The starting design is an 84-residue minibinder that lays one strand alongside a strand of its target, a UspA domain-containing protein from Chytriomycetaceae, and rests a helix on the neighbouring surface.

Target: MSAAKTLNYEDVTQGYNPEAWKKDILHGRIIAIAIGTKDGSEDGSKAFYWTINNLLATSKNIGNKLVLLTGVAEKSSEPDLNVARQLLATHVSRVKTAGIDVDAVPVRALILKGDVRTSVCDAVDELGVDVLVVGTRGLGAVKRVVLGSVSDYLSKNVSCTCIIAK

Starting design: DDDELVRVRLTPLRISDDELHRLAAAADDDDEWVYIPHGKIQHFFLPVINDDDDDEGSRIVTRREARLIVSSLVYALLDLDRLQ

Folding the sequences together gives this model.
Amino acid sequence: MSAAKTLNYEDVTQGYNPEAWKKDILHGRIIAIAIGTKDGSEDGSKAFYWTINNLLATSKNIGNKLVLLTGVAEKSSEPDLNVARQLLATHVSRVKTAGIDVDAVPVRALILKGDVRTSVCDAVDELGVDVLVVGTRGLGAVKRVVLGSVSDYLSKNVSCTCIIAK
Amino acid sequence: DDDELVRVRLTPLRISDDELHRLAAAADDDDEWVYIPHGKIQHFFLPVINDDDDDEGSRIVTRREARLIVSSLVYALLDLDRLQ
Repeated sequence: MSAAKTLNYEDVTQGYNPEAWKKDILHGRIIAIAIGTKDGSEDGSKAFYWTINNLLATSKNIGNKLVLLTGVAEKSSEPDLNVARQLLATHVSRVKTAGIDVDAVPVRALILKGDVRTSVCDAVDELGVDVLVVGTRGLGAVKRVVLGSVSDYLSKNVSCTCIIAK
Repeated sequence: DDDELVRVRLTPLRISDDELHRLAAAADDDDEWVYIPHGKIQHFFLPVINDDDDDEGSRIVTRREARLIVSSLVYALLDLDRLQ
């Protein structure tokens, strides 16, 4: 038996409890947000706040779990990894500041290593993500909602519902 | 401001890339929208509207109600996905 390709990531979740993350049909949904880096081809901050305001801050947010995803190159330097760690830590803090009860909405934060397009698709499959929210890359006034290549790829290739938010 | 009045236009049918571009180009810098691509579909768009044209399928609600409308539609879509 040859080894299957394994998702390459750094889990930066504080207090991860794998039993809380087992999926069954009586629990809520796993919601993932792709958060762009400073080099990013995607604006994860808009996707993040859209998700908070429209999916997590409503009365229908029962039993949901949140996954925050960002990507780095497979052989990233330690400074680049620290930027990604800080980006995710900042957004975990923003979940709490937005008034989301993180005891009721477990949060996971992962730094995916490799080609971000395939890495996110693989994470969606491996984690059982039910909906992925990504941002856009605006280009100005005319012909202006041009999806970044990563967001466009993800919207067409992930196995779950994908939402593009501006 | 959750009590601010906004106009909500929902586009439950698939739209072409040209129509998406046209809607995005008509949006002001403060407009918000969301788009759910083909295959899982309802295309919809939640604007903070400065357009006064009367349009079928739009209505004026509070921002709080707009969020409830959008979340209800998304959760209904996710429920339909579970049913196959």

On the binder's second strand, W33 and Y35 pair backbone to backbone with target K166 and I164, while V34 and I36 lean on target W50 and I163. Its second helix brings V70, V74, Y75 and L78 against a patch including target W50, L55 and V131, and binder D79 forms a salt bridge with target R29.

All structures here are predictions, and every verdict on binding is computed from them, not measured. Each design alters the baseline, the best design so far.

## Design 1

Q: Binder R67 rests on target N53, while A24 and L46 make no steady contact. What is the predicted net effect of A24S, L46M and R67F on binding?

A: A large net loss. The binder has no reliable placement. Phenylalanine may suit polar N53 poorly, but the three replacements cannot be judged separately.

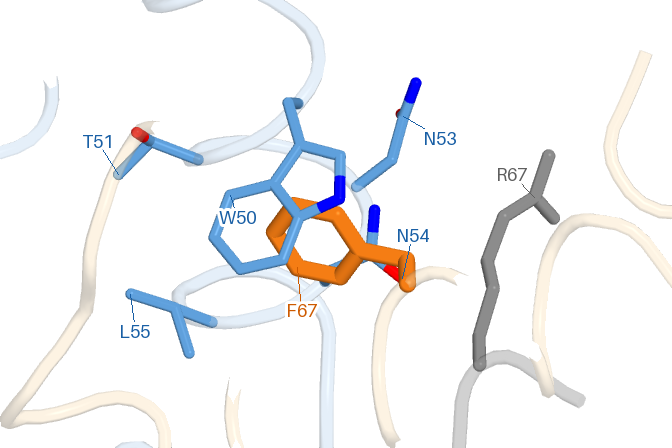
R67F (old side chain gray, new orange, target blue) is overlaid on the earlier pose near target N53 and N54. In every panel, a dashed line is a polar contact in that particular model; the text goes by what most predictions agree on, which may be fewer bonds.

## Design 2

Q: Binder Y35 lies on target I164, R67 on N53, and Y75 on R29, L55 and K60, with hydrogen bonds to N64 and the L55 backbone. Do Y35K, R67N and Y75E reduce predicted affinity?

A: Yes, sharply. No dependable complex emerges. Trading both rings for charged side chains probably strips away useful packing.

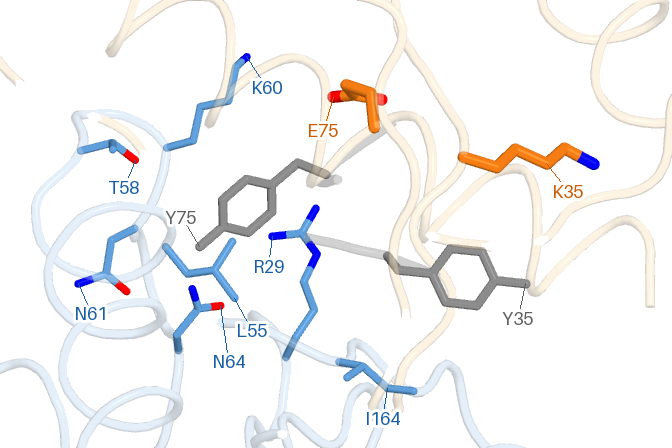
Y75E and Y35K are overlaid on the earlier pose beside target L55, N64 and I164.

## Design 3

Q: Binder V74 sits against target L55 and I163, Y75 hydrogen-bonds to L55 and N64, and H21 has no steady partner. Say we introduce H21A, V74I and Y75F. Is the prediction gain, loss or no real change?

A: A large loss, with the pose uncertain. Phenylalanine lacks tyrosine's hydrogen-bonding hydroxyl, and isoleucine may crowd valine's space.

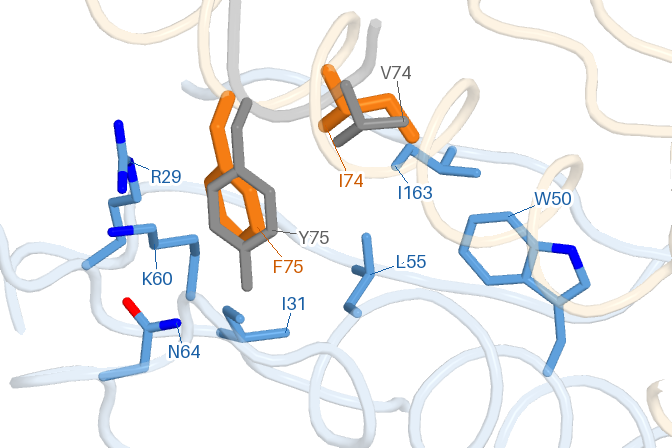
Y75F and V74I appear with target L55, N64 and I163.

## Design 4

Q: Binder P37 touches target S155, while S16 and H21 have no steady contact. What net effect on binding is expected from S16D, H21R and P37K?

A: A net gain, and this becomes the baseline. R21 forms a salt bridge with target D152 and a hydrogen bond to the L147 backbone. K37 bonds to the S155 backbone and pairs with C162. D16 has no steady partner. Proline lacks a backbone NH, so replacing it plausibly extends the strand pairing, though R21 may share the credit.

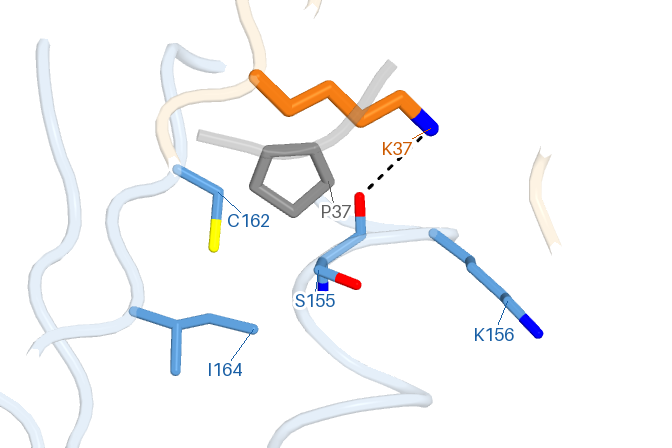
P37K is shown with target S155 and C162.

## Design 5

Q: Binder D29 forms a salt bridge with target R144 and a backbone hydrogen bond with K166. Y35 lies on I164, and I36 on I163. Do D29M, Y35N and I36V weaken modelled binding?

A: Yes, greatly. M29 loses its partners, while N35 and V36 keep theirs. The missing salt bridge and the smaller side chains on the strand could both contribute.

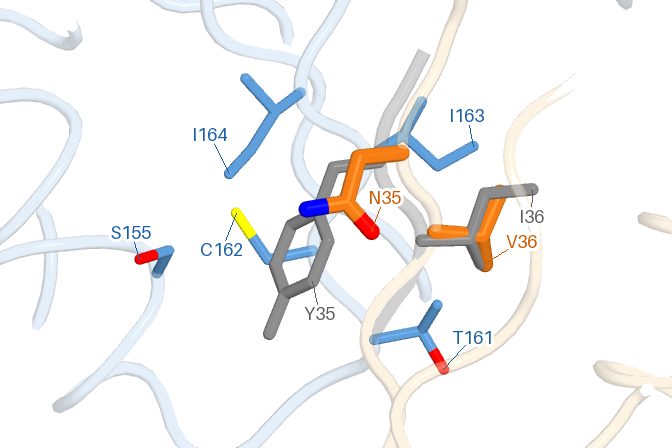
Y35N and I36V face target I163 and I164.

## Design 6

Q: Binder R21 engages target D152 and L147, A24 grazes V146, and K37 bonds to S155 and C162. Suppose we make R21K, A24S and K37Y. Is a gain, a loss or no real change predicted?

A: A large loss. K21 has no steady contact, and S24 only brushes the target. Y37 keeps the strand pairing and lies on S155, C162 and I164. That packing may not make up for the lost polar contacts and positive charge at 37.

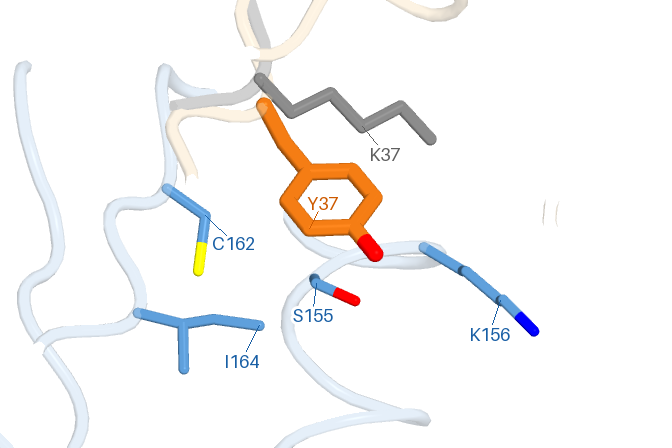
K37Y is drawn beside target S155, C162 and I164.

## Design 7

Q: Binder W33 covers target T136, I164 and K166, R67 touches N54, and Y75 bonds to L55 and N64. What is the computed net effect of W33D, R67Y and Y75H?

A: A large net loss, and no trustworthy pose. Aspartate cannot supply tryptophan's broad surface, and histidine is probably too short to reproduce tyrosine's bonds.

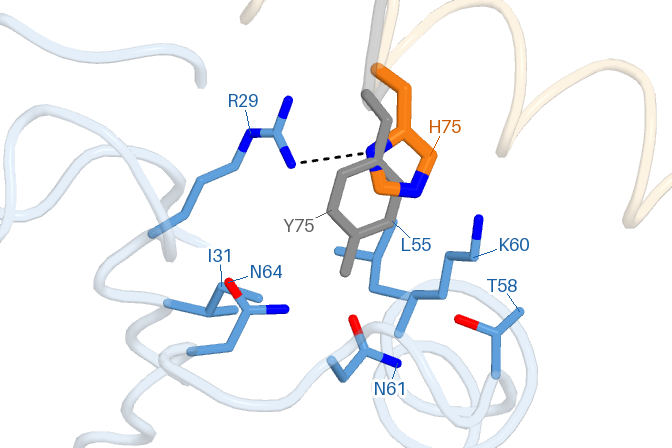
Y75H is shown among target L55, K60 and N64.

## Design 8

Q: Binder D28 grazes target K166, K37 bonds to S155 and C162, and V74 meets L55 and I163. Do D28E, K37D and V74L lower predicted affinity?

A: Yes, substantially. The binder's position becomes uncertain. Reversing the charge at 37 may hurt, and leucine, like isoleucine, may be too bulky at 74.

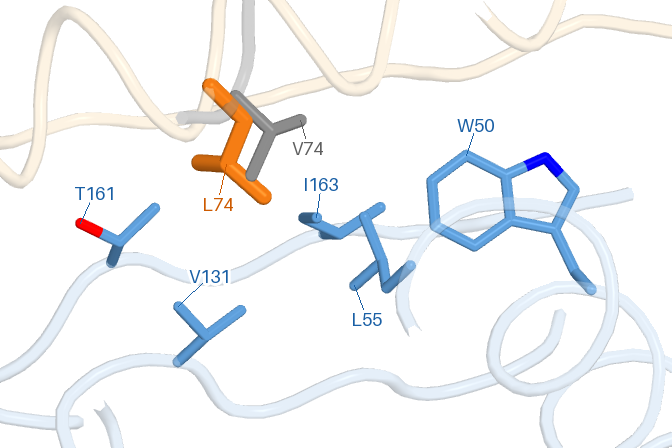
V74L appears with target L55 and I163.

## Design 9

Q: Binder L20 rests on target L147, K37 bonds to S155 and C162, and R82 bonds to the G28 backbone near the like charge of R29. Say we build in L20F, K37R and R82W. Predicted gain, loss or no real change?

A: No real change, so the baseline stays. F20 reaches both L147 and I164, and W82 settles on I25 and R29. R37 keeps the C162 pairing but drops the S155 bond, suggesting that positive charge matters more here than that bond.

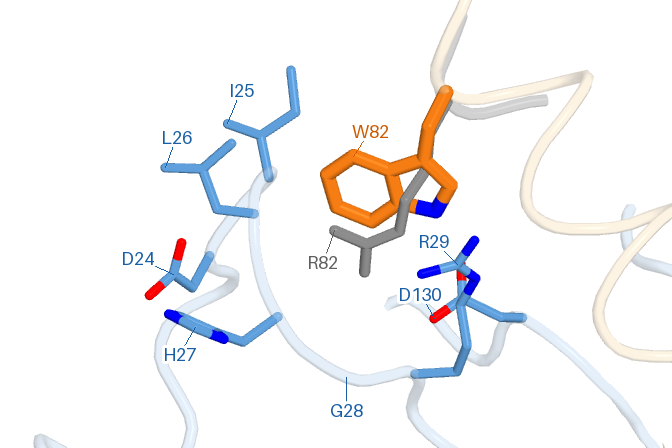
R82W is shown near target I25, G28 and R29.

## Design 10

Q: Binder K40, I49 and E65 make no steady contact with the target. What net effect on binding is predicted for K40N, I49A and E65Q?

A: A net gain, and all three carry forward. The new residues make no steady contact either, so the interface does not explain the result.

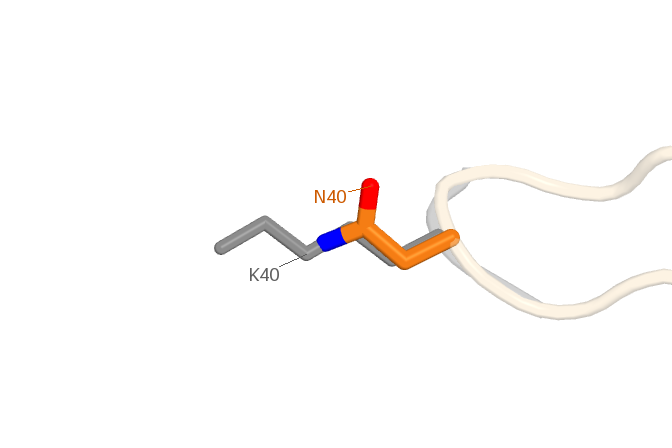
K40N is shown with no target residue close enough to draw.

## Design 11

Q: Binder W33 spans target T136, I164 and K166, Y35 lies on I164, and R82 bonds to G28. Do W33Y, Y35R and R82K reduce expected affinity?

A: Yes, by a wide margin. The backbone pairing survives and R35 still touches I164, but Y33 no longer does, and K82 has no steady partner. Thinner aromatic cover over I164 is a plausible cause.

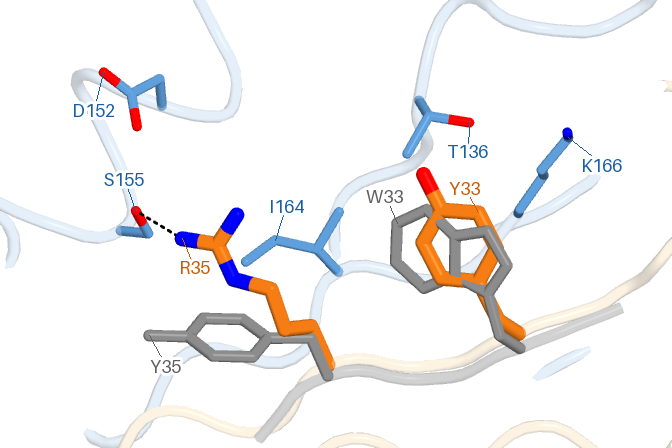
W33Y and Y35R are drawn against target T136, I164 and K166.

## Design 12

Q: Binder I15, L46 and V48 have no steady target partners. Say we introduce I15A, L46T and V48S. Does the prediction show gain, loss or no real change?

A: Gain, giving a new baseline. The new residues also stay clear of the target. Binder V70 picks up target N54, while D17 loses a salt bridge with K156. These shifts offer no clear explanation.

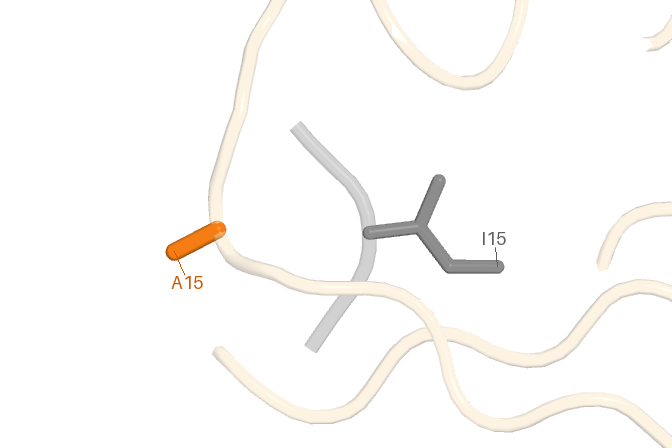
I15A is shown with the old binder overlaid on the new pose and no target residue nearby.

## Design 13

Q: Binder E32 grazes target K166, K37 bonds to S155 and C162, and L78 rests on R29 and V131. What is the modelled net effect of E32K, K37E and L78I?

A: A large net loss. K32 sits near the like charge of target K46, E37 keeps only the C162 pairing, and I78 adds contact with D130. The charge reversals are plausible causes, and the result at 37 echoes K37D.

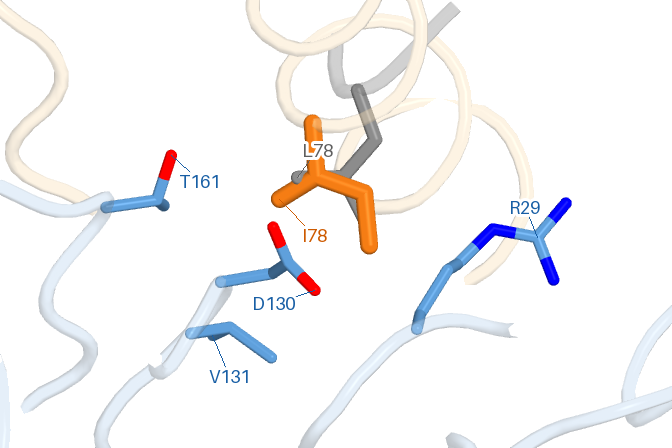
L78I appears with target R29, D130 and V131.

## Design 14

Q: Binder E32 brushes target K166, K37 bonds to S155 and C162, and D79 forms a salt bridge with R29. Do E32F, K37Q and D79E weaken predicted binding?

A: Yes, greatly. F32 still only brushes K166, and E79 keeps the bridge. Q37 pairs with C162 and touches S155 without bonding to it. Binder R67, V70 and Y75 shed contacts too. Losing the positive charge at 37 may again contribute.

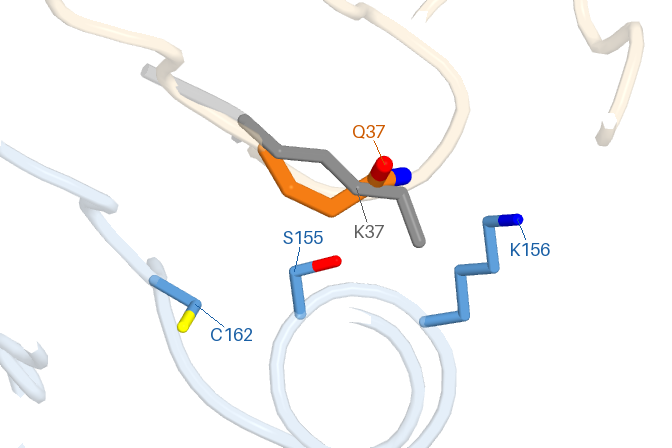
K37Q is shown beside target S155 and C162.

## Design 15

Q: Binder L20 touches target L147, R21 forms a salt bridge with D152, and R82 lies against R29. Suppose we make L20K, R21E and R82M. Is the expected result gain, loss or no real change?

A: No real change, and the baseline stays. E21 faces the like charge of D152, and M82 only grazes R29. K20 keeps touching L147 and takes over the D152 bridge, which may compensate.

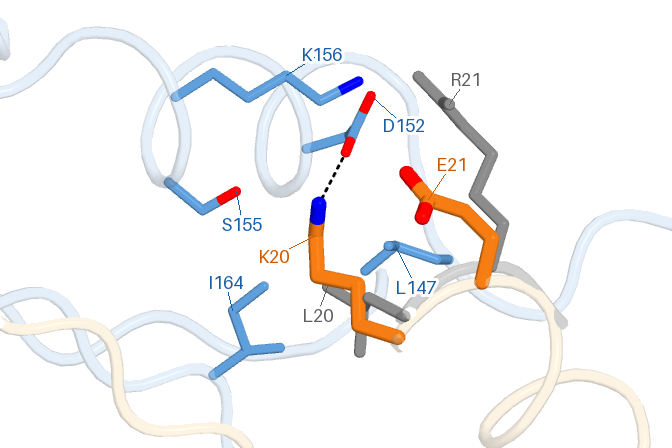
L20K and R21E are drawn with target L147, D152 and K156.

## Design 16

Q: Binder D28 makes a backbone hydrogen bond with target K166, E32 skims that residue, and D79 pairs with R29. What net effect on binding is predicted for D28N, E32A and D79L?

A: A net loss. N28 and A32 keep their contacts, but L79 has no steady partner. The broken salt bridge is a likely cost, although all three replacements remove negative charge near basic target residues.

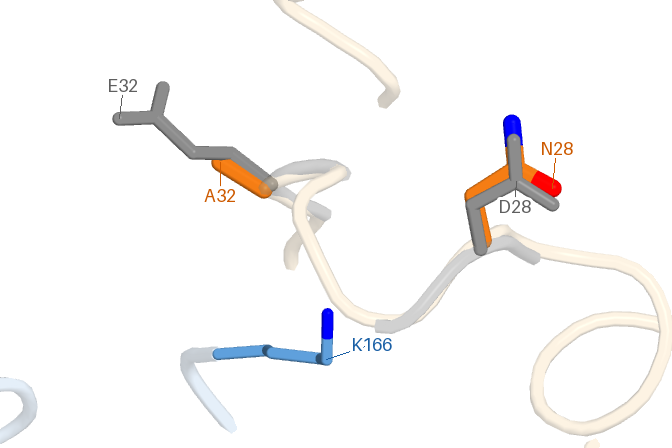
D28N and E32A appear near target K166.

## Design 17

Q: Binder D31 makes a backbone hydrogen bond with target K166, while P47 and A76 have no steady contact. Do D31E, P47A and A76S reduce computed affinity?

A: No, they raise it, and the baseline adopts them. E31 keeps the bond, and A47 and S76 stay clear of the target. Binder R21 regains target L147 and V34 regains A165, so the benefit may come indirectly from better seating.

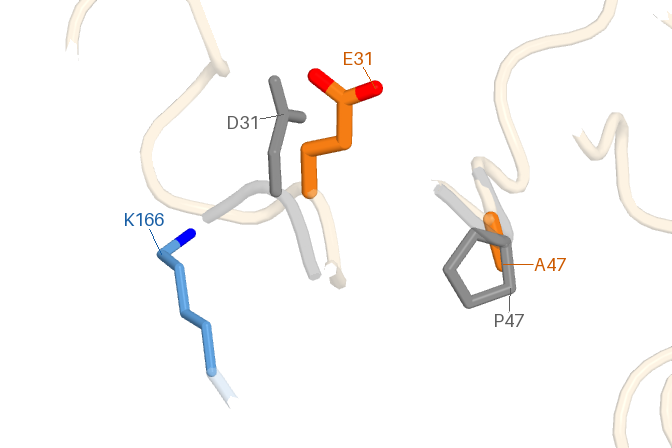
D31E and P47A are shown with target K166.

## Design 18

Q: Binder D30 and E32 graze target K166, and S71 lightly touches N54, T58 and K60. Say we introduce D30E, E32R and S71P. Predicted gain, loss or no real change?

A: No real change, so the baseline stands. E30 loses contact, and R32 still skims K166, suggesting that a positive charge at 32 is tolerable. P71 presses on N54 and L55, perhaps offsetting binder V74's lost contact with L55 and I163.

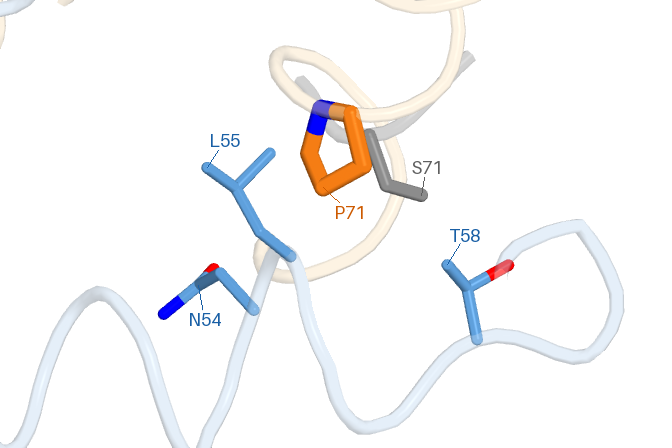
S71P is drawn against target N54, L55 and T58.

## What the predictions favor

The best overall is design 17, which also carries the replacements from designs 4, 10 and 12. It is predicted to bind far better than the start, with a confidently modelled interface.

Final design: DDDELVRVRLTPLRADDDELRRLAAAADDDEEWVYIKHGNIQHFFTASANDDDDDEGSRIVTRRQARLIVSSLVYSLLDLDRLQ

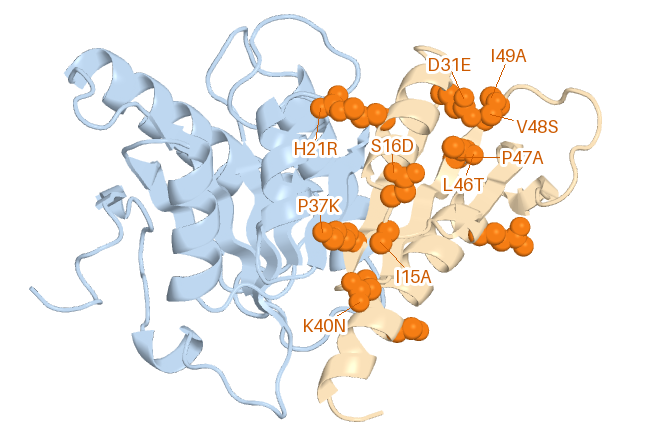
The final complex shows the target in pale blue, the binder in pale orange, and side chains changed from the start as orange spheres.

The predictions favor a binder strand paired with target C162, I164 and K166. It carries large aromatics, W33 and Y35, over target I164, and nonpolar V34 and I36 against target W50 and I163. Binder position 37 appears to want a backbone NH and a positive side chain, either lysine or arginine.

On the second helix, they favor compact V74 against target L55 and I163, Y75 bonding to L55 and N64, L78 on V131, R67 beside N53 and N54, and D79 opposite R29. A basic binder residue at 21, or possibly 20, suits target D152, and the acidic loop at binder 28 to 31 suits target K166. Binder position 82 seems more forgiving, accepting tryptophan or methionine.

The changes to avoid are replacing binder W33, Y35, R67 or Y75, enlarging V74, and removing the charge at 37 or 79. Because replacements always come in groups, these preferences remain inferences, and some predicted gains arise away from the interface.